# Substitutions in a minibinder for ribosomal protein uL10

The target is large ribosomal subunit protein uL10 from Bacillota. The site is mainly helical, with hydrophobic side chains bordered by charged ones.

Target sequence: MNKDILAKKEADVNALAEKMEAASSVVLVEYRGLTVAEVTELRRALREEDVELKVYKNAIARRASEKLGYNDFSEGLVGPNALAFGKDPVAPARVLAKFAKNHENLVLKTGIVDGSMVDTDTIKKLSSLPNKEGMLAKFASCLNAPVIKFAMTIKALAEAKENGTVKAEEVKPAEETAEPAVEAAAE

Starting binder, 66 residues in three helices: DSDEYFSRMIEKIIEILREMKKAGITSEEVDEFIEALNKFKSPDSPILDWLEAYEAMEKLIEALQS

Predicted complex (target, then binder):
Amino acid sequence: MNKDILAKKEADVNALAEKMEAASSVVLVEYRGLTVAEVTELRRALREEDVELKVYKNAIARRASEKLGYNDFSEGLVGPNALAFGKDPVAPARVLAKFAKNHENLVLKTGIVDGSMVDTDTIKKLSSLPNKEGMLAKFASCLNAPVIKFAMTIKALAEAKENGTVKAEEVKPAEETAEPAVEAAAE
Amino acid sequence: DSDEYFSRMIEKIIEILREMKKAGITSEEVDEFIEALNKFKSPDSPILDWLEAYEAMEKLIEALQS
């Protein structure tokens, strides 16, 4: 293999590795069996979310993945694959998972999200997440659930009983005096 | 400023969860949610940390409703 061909392959590996590292998310999919019309529809949907779908030779993608330390990702590079690159950590997962639901020939394999390897199940979970504002609102509101409010009320009653028991024990000889004072304070 | 507000909100949620534990409402789900929330440093925390916290919250809600 001449030096010009080797230099080009190394440049392709380095360019892909840089692209993978710069992306917030990368999703590996198998696309065999999709029609030209289906691929065209998929690319349009991805472009609307600023996601690029690109085909690389598995040898190039494997070397780029291994260079970045994503060895489990490179194991998925068998058969006809494409990589989806997104600036949004969720957009590739959202579009691809929705499309795969209606197109069994699109198979989600693995991904890299914010520098971490993710499996197919995690990609599907990411595709269903509300936006960050929605998630934060749910975190804040979940603590007003009736069960949590009931539990906190029971704690308050338990503490009141414990304090009252201690008070009754401490002032048992003056219970008669304490009762008139309690009634006067009850106003 | 916005990072300080975010941190205070997360700390308030964690404090409420710790009060639940002191009240005897202790579960693996409460501990998991506290642990996931402690990973948050800012609104820009990785989406996988957000996913972990979201799932821990849903598990806790489900456990408390059972």

The site runs from a patch around target Val90, Val118 and Leu126, past Leu136, Phe139 and Leu143, to Ile148 and Lys155. All structures and binding outcomes here are computed, and none is measured. Each step makes its substitutions together in the running best, initially the starting binder, and is compared with it.

## 1. Binder positions 13, 19 and 37

Given p.Ile13Ala, p.Glu19Ala and p.Leu37Val, the model expects greatly diminished binding. Beforehand, Ile13 in helix 1 rests on target Phe139 and Leu143, Glu19 forms a salt bridge with target Lys155, and Leu37 in helix 2 grazes target Phe139. The variant cannot be placed reliably, perhaps because the smaller side chains leave hydrophobic surface uncovered and remove a charge pair. The starting binder is kept.

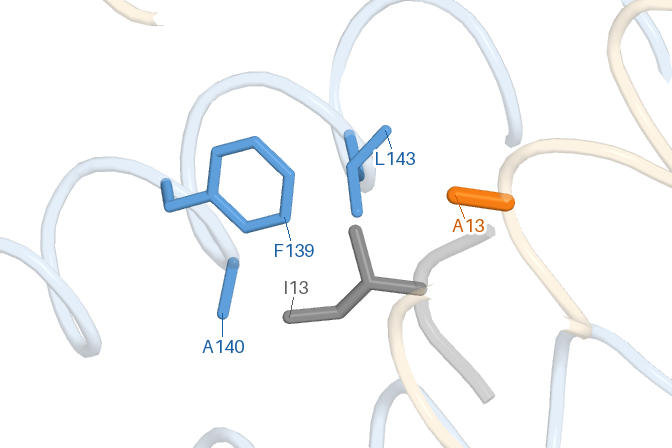
The site of p.Ile13Ala with target Phe139, Ala140 and Leu143, showing the old side chain in gray, the new in orange and the target in blue. Throughout, dashed lines are the polar contacts of just the one model drawn; the description keeps to bonds found in a majority of the models.

## 2. Binder positions 10, 12 and 65

The changes are p.Ile10Ala, p.Lys12Arg and p.Gln65Ala, and the predicted hold on the target is tighter. None of the original residues has a lasting target contact, and afterwards only Ala10 brushes target Leu136. Elsewhere, binder Phe6, Leu17 and Phe40 gain contact with target Glu133, Leu143 and Lys132, respectively, while Trp50 leaves target Phe139. The benefit may be indirect, through how the helices settle. This variant becomes the running best.

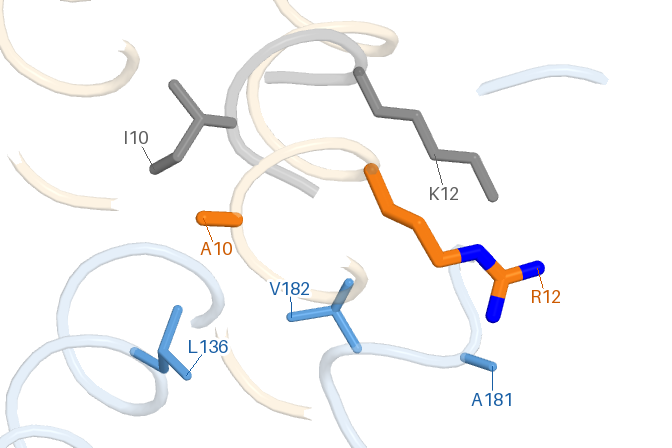
The sites of p.Lys12Arg and p.Ile10Ala with target Leu136, Ala181 and Val182.

## 3. Binder positions 24, 50 and 54

The predicted consequence of p.Gly24Trp, p.Trp50Leu and p.Tyr54Asp is severely weakened binding. Gly24 lies in a loop without stable target contact. In helix 3, Trp50 covers target Asn131, Lys132 and Met135, and Tyr54 covers target Leu129, Met135 and Lys138. No dependable pose emerges, plausibly because leucine and aspartate cannot replace the broad faces of two aromatic rings. The variant is dropped.

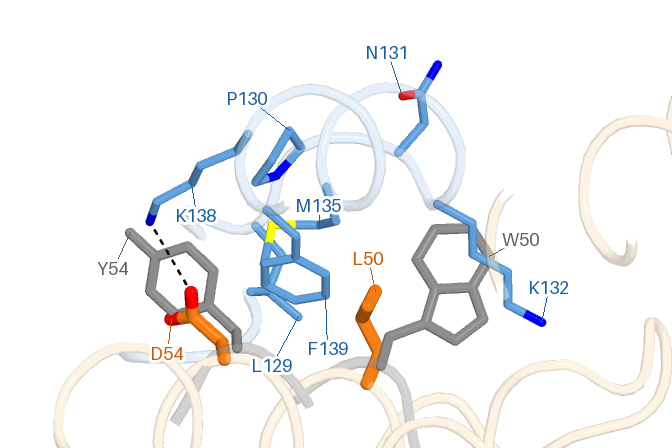
The sites of p.Tyr54Asp and p.Trp50Leu with target Leu129, Lys132, Met135, Lys138 and Phe139.

## 4. Binder positions 43, 45 and 64

With p.Pro43Met, p.Ser45Leu and p.Leu64Val, binding is expected to be much diminished. Pro43 and Ser45, in the loop before helix 3, only skim target Lys132, while Leu64 meets target Ile148. The new arrangement is uncertain. Losing proline may loosen the loop, and valine has less reach and suits a helix less well than leucine. The running best stands.

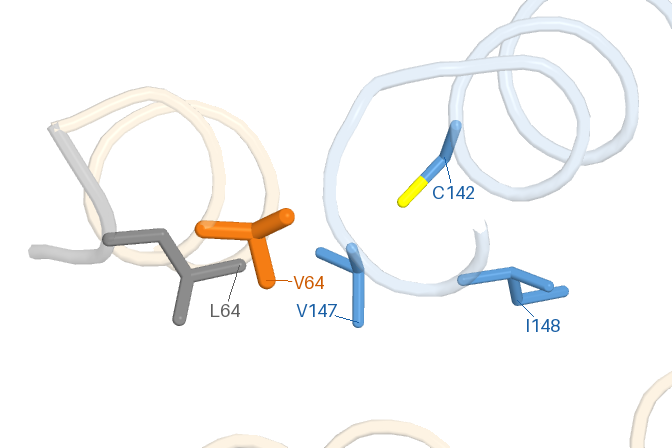
The site of p.Leu64Val with target Cys142, Val147 and Ile148.

## 5. Binder positions 16, 23 and 33

After p.Ile16Val, p.Ala23Asn and p.Phe33Asp, the modelled hold is far looser. Originally, Ile16 contacts target Leu143 and Met152, Ala23 contacts target Lys155, and Phe33 in helix 2 lies against target Phe139. The model finds no convincing placement. A carboxylate in place of a ring on a hydrophobic surface is a likely cost, though it is not tested alone. The substitutions are discarded.

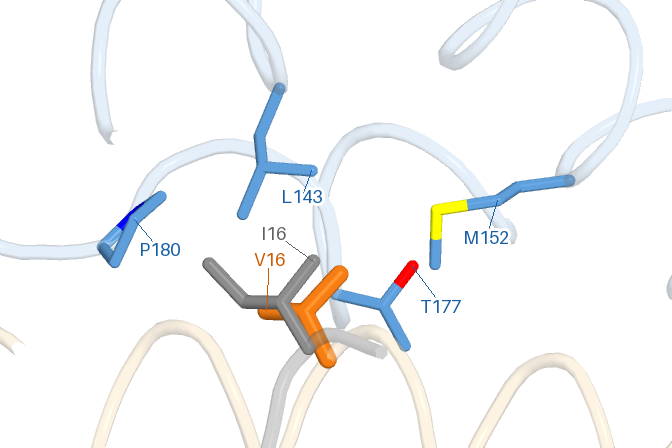
The site of p.Ile16Val with target Leu143 and Met152, the variant laid onto the earlier design's pose.

## 6. Binder positions 13, 40 and 48

The expected result of p.Ile13Leu, p.Phe40Val and p.Leu48Ile is sharply weakened binding. The binder shifts, and residue 13 trades target Phe139 for Cys142 while keeping Leu143. Val40 retains none of the phenylalanine's contacts with target Lys132, Met135, Leu136 and Phe139, and residue 48 goes from resting on target Val118 and Leu126 to grazing them. All three remain hydrophobic, which suggests that shape matters as well. The running best is unchanged.

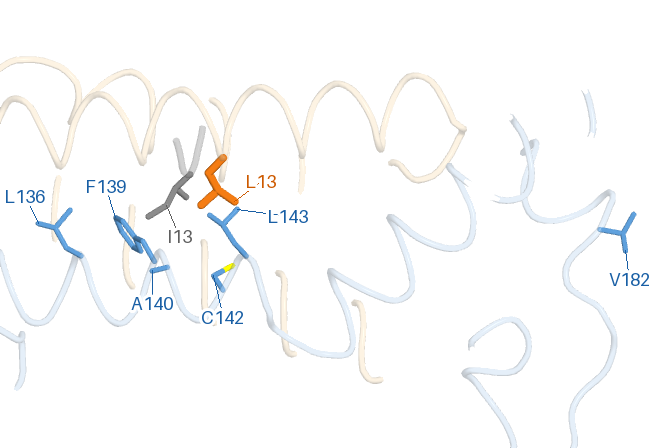
The site of p.Ile13Leu with target Phe139, Cys142 and Leu143.

## 7. Binder positions 24, 57 and 64

Given p.Gly24Asp, p.Met57Phe and p.Leu64Ile, the model expects strongly diminished binding. In helix 3, Met57 fits against target Lys138, Phe139 and Cys142, and Leu64 against target Ile148. The variant has no trustworthy pose. A rigid ring may not fit where flexible methionine does, and the loop may need glycine's backbone freedom at 24. None of these is retained.

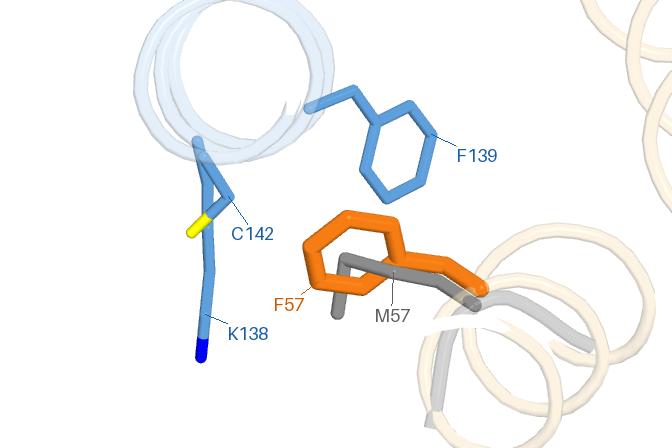
The site of p.Met57Phe with target Lys138, Phe139 and Cys142.

## 8. Binder positions 23, 41 and 57

The changes are p.Ala23Gln, p.Lys41Trp and p.Met57Leu, and the predicted hold is looser. Residue 23 leaves target Lys155 and only brushes Met152, Ala156 and Glu159. Trp41 adds contact with target Leu136 and a backbone hydrogen bond to target Lys132, while residue 57 exchanges target Lys138 for Leu143. Binder Leu17, Met20 and Ile25 lose target Leu143, Ile148 and Ala151, respectively, which may outweigh the gains. The running best stays.

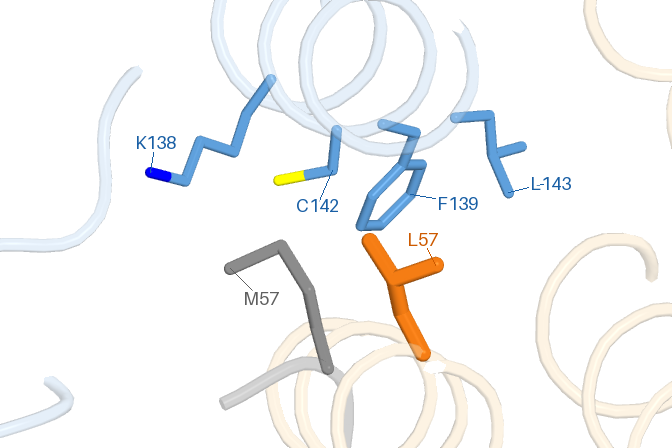
The site of p.Met57Leu with target Lys138, Phe139, Cys142 and Leu143.

## 9. Binder positions 13, 17 and 40

The computed consequence of p.Ile13Phe, p.Leu17Ala and p.Phe40Leu is weakened binding. Phe13 keeps target Leu143 but loses Phe139, and Ala17 no longer reaches target Leu143. Leu40 merely grazes target Phe139, although binder Trp50 picks up that residue and Leu136. Binder Met20 also leaves target Ile148, so poorer packing along helix 1 is a plausible cause. The variant is set aside.

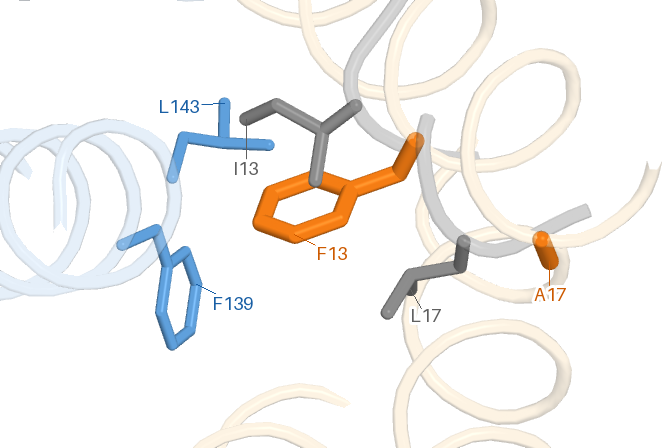
The sites of p.Ile13Phe and p.Leu17Ala with target Phe139 and Leu143, the old binder laid onto the new pose.

## 10. Binder positions 37, 55 and 61

With p.Leu37Met, p.Glu55Gln and p.Ile61Met, expected binding is essentially unaltered. The methionines preserve their predecessors' contacts, Met37 with target Phe139 and Met61 with target Cys142. Neutral Gln55 gives up the salt bridge to target Lys125 and barely reaches it. That charge pair appears dispensable in this combination, perhaps because water competes for it. The running best is retained.

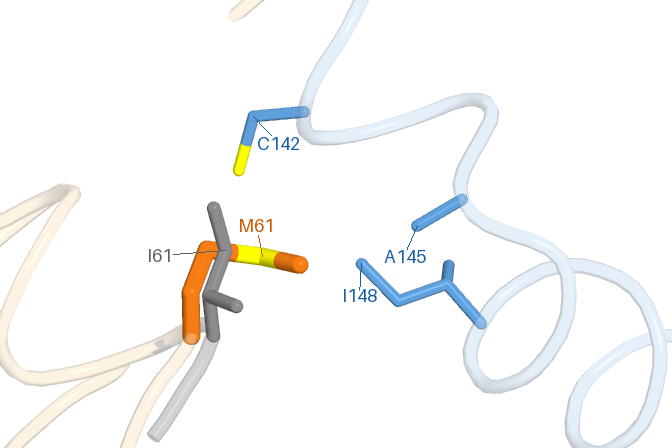
The site of p.Ile61Met with target Cys142, Ala145 and Ile148.

## 11. Binder positions 13, 48 and 51

After p.Ile13Met, p.Leu48Met and p.Leu51Arg, the predicted hold is much looser. Beforehand, Ile13 meets target Phe139 and Leu143, Leu48 meets target Val118 and Leu126, and Leu51 in helix 3 lies among target Lys125, Leu126 and Leu129. The resulting pose is unreliable. Arginine probably suits this spot poorly, since it brings positive charge to two leucines and a lysine. The variant is not kept.

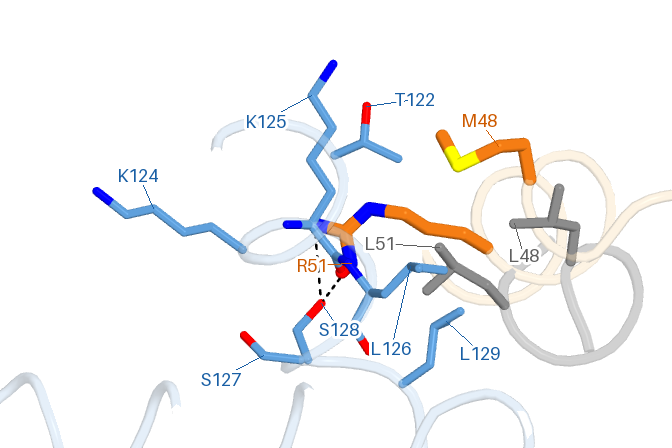
The sites of p.Leu51Arg and p.Leu48Met with target Thr122, Lys125, Leu126 and Leu129.

## 12. Binder positions 5, 19 and 40

The predicted consequence of p.Tyr5Arg, p.Glu19Met and p.Phe40Leu is weakened binding. Residue 5 has no persistent target contact in either form, and residue 19 only skims target Met152 in both. Leu40 again gives up the ring's broad contact, with binder Trp50 partly filling in. Binder Leu17 and Met20 lose target Leu143 and Ile148, respectively, which may contribute, but no single substitution can be blamed. The running best holds.

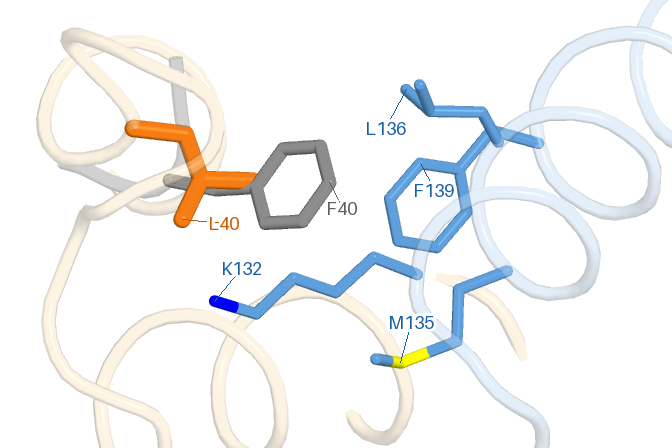
The site of p.Phe40Leu with target Lys132, Met135, Leu136 and Phe139.

## 13. Binder positions 19, 47 and 53

Given p.Glu19Gln, p.Ile47Arg and p.Ala53Ile, the model expects greatly diminished binding. Glu19 has only a glancing contact with target Met152, whereas Ile47, at the start of helix 3, nestles among target Pro89, Val90, Leu126 and Leu129. Ala53 sits against target Phe139. With no credible new pose, possible causes are a charge in the nonpolar patch and crowding at 53. The substitutions are dropped.

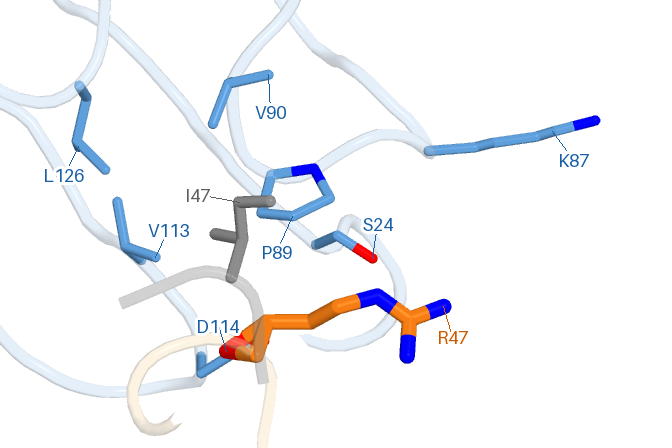
The site of p.Ile47Arg with target Pro89, Val90, Asp114 and Leu126.

## 14. Binder positions 6, 9 and 62

The changes are p.Phe6Met, p.Met9Glu and p.Glu62Ala, and the modelled hold is tighter. Met6 in helix 1 keeps target Glu133 and Leu136 and adds Lys132. Glu9 still leans on target Leu136, residue 62 remains without steady contact, and binder Ile13 gains target Ala140. A flexible chain at 6 may follow this partly charged surface better than a ring, though its share is not isolated. This variant becomes the running best.

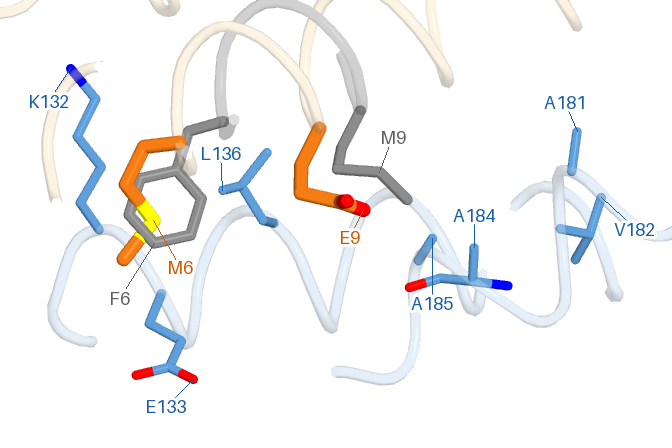
The sites of p.Phe6Met and p.Met9Glu with target Lys132, Glu133 and Leu136.

## 15. Binder positions 33, 37 and 51

The expected result of p.Phe33Tyr, p.Leu37Ala and p.Leu51Arg is severely weakened binding. Phe33 and Leu37 both bear on target Phe139 beforehand, and Leu51 on target Lys125, Leu126 and Leu129. As in step 11, a variant with Arg51 cannot be placed with confidence. An added hydroxyl at 33 and a cavity at 37 may also be costly. The running best remains.

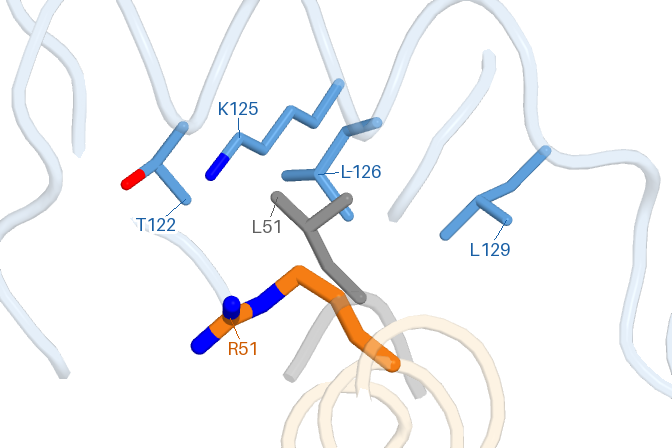
The site of p.Leu51Arg with target Thr122, Lys125, Leu126 and Leu129.

## 16. Binder positions 6, 15 and 38

With p.Met6Arg, p.Glu15Arg and p.Asn38Glu, binding is expected to be much diminished. Arg6 keeps contact with target Lys132 and Leu136 but loses Glu133, and its charge sits near that of the lysine. Residues 15 and 38 have no stable target contact before or after. Repulsion in this arrangement may contribute, but the contacts do not clearly explain so large a loss. The variant is discarded.

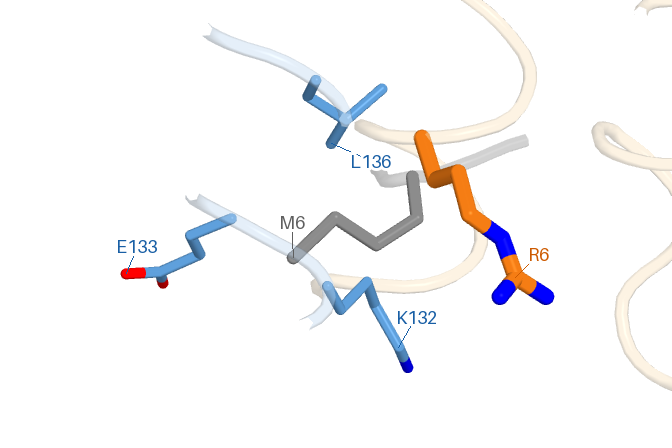
The site of p.Met6Arg with target Lys132, Glu133 and Leu136.

## 17. Binder positions 6, 40 and 42

After p.Met6Arg, p.Phe40Leu and p.Ser42Asp, the predicted hold is tighter. Arg6 lies along target Lys132 and Leu136 and now forms a salt bridge with target Glu133. Leu40 only grazes target Phe139, and both it and loop residue Asp42 lack the earlier backbone hydrogen bonds to target Lys132. Binder Trp50 gains target Leu136, and Tyr5 gains target Glu133. Arg6 and Leu40 each appear in poorer variants too, so their value seems to depend on the surrounding residues. This variant becomes the running best.

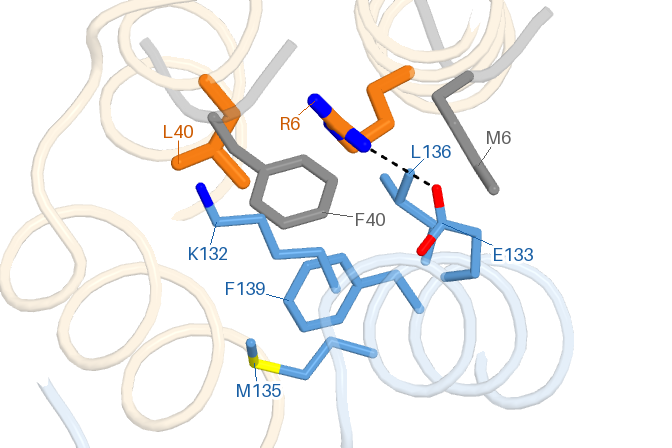
The sites of p.Met6Arg and p.Phe40Leu with target Lys132, Glu133, Met135, Leu136 and Phe139.

## The resulting design

The step 17 variant is the best overall, with a confidently modelled interface and far better predicted binding than the start. It carries p.Phe6Arg, p.Met9Glu, p.Ile10Ala, p.Lys12Arg, p.Phe40Leu, p.Ser42Asp, p.Glu62Ala and p.Gln65Ala, accumulated in steps 2, 14 and 17.

Final sequence: DSDEYRSREAERIIEILREMKKAGITSEEVDEFIEALNKLKDPDSPILDWLEAYEAMEKLIAALAS

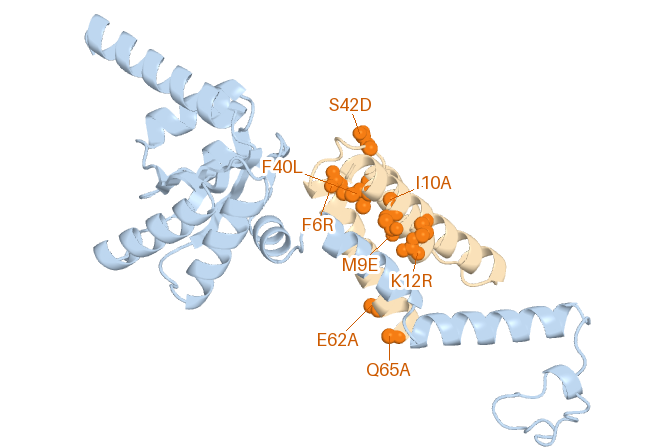
The whole final complex, with the target pale blue, the binder pale orange and side chains that differ from the start as orange spheres.

## What the predictions favor

The predictions favor a close-fitting hydrophobic face, although grouped substitutions leave each position's role an inference. Binder Ile13, Phe33, Leu37, Ala53, Tyr54 and Met57 surround target Phe139. Aliphatic Ile47, Leu48 and Leu51 cover the patch around target Leu126, and aromatic Trp50 and Tyr54 span target Met135. Binder Ile16 and Leu17 cover target Leu143, while Met20 and Leu64 reach target Ile148. The Met20 contact is lost in several poorer variants.

The predicted gains come from changes around this core. Position 6 suits a long, flexible side chain, including arginine when it pairs with target Glu133. Position 40 can take leucine in the final context, and methionine at 37 and 61 and glutamine at 55 are tolerated together.

The predictions argue against charges at binder positions 33, 47, 51 and 54, against shrinking the aromatics at 50 and 54, and against replacing Gly24. Even hydrophobic replacements at 13, 48, 57 and 64 occur only in poorer variants, so the original shapes are favored there.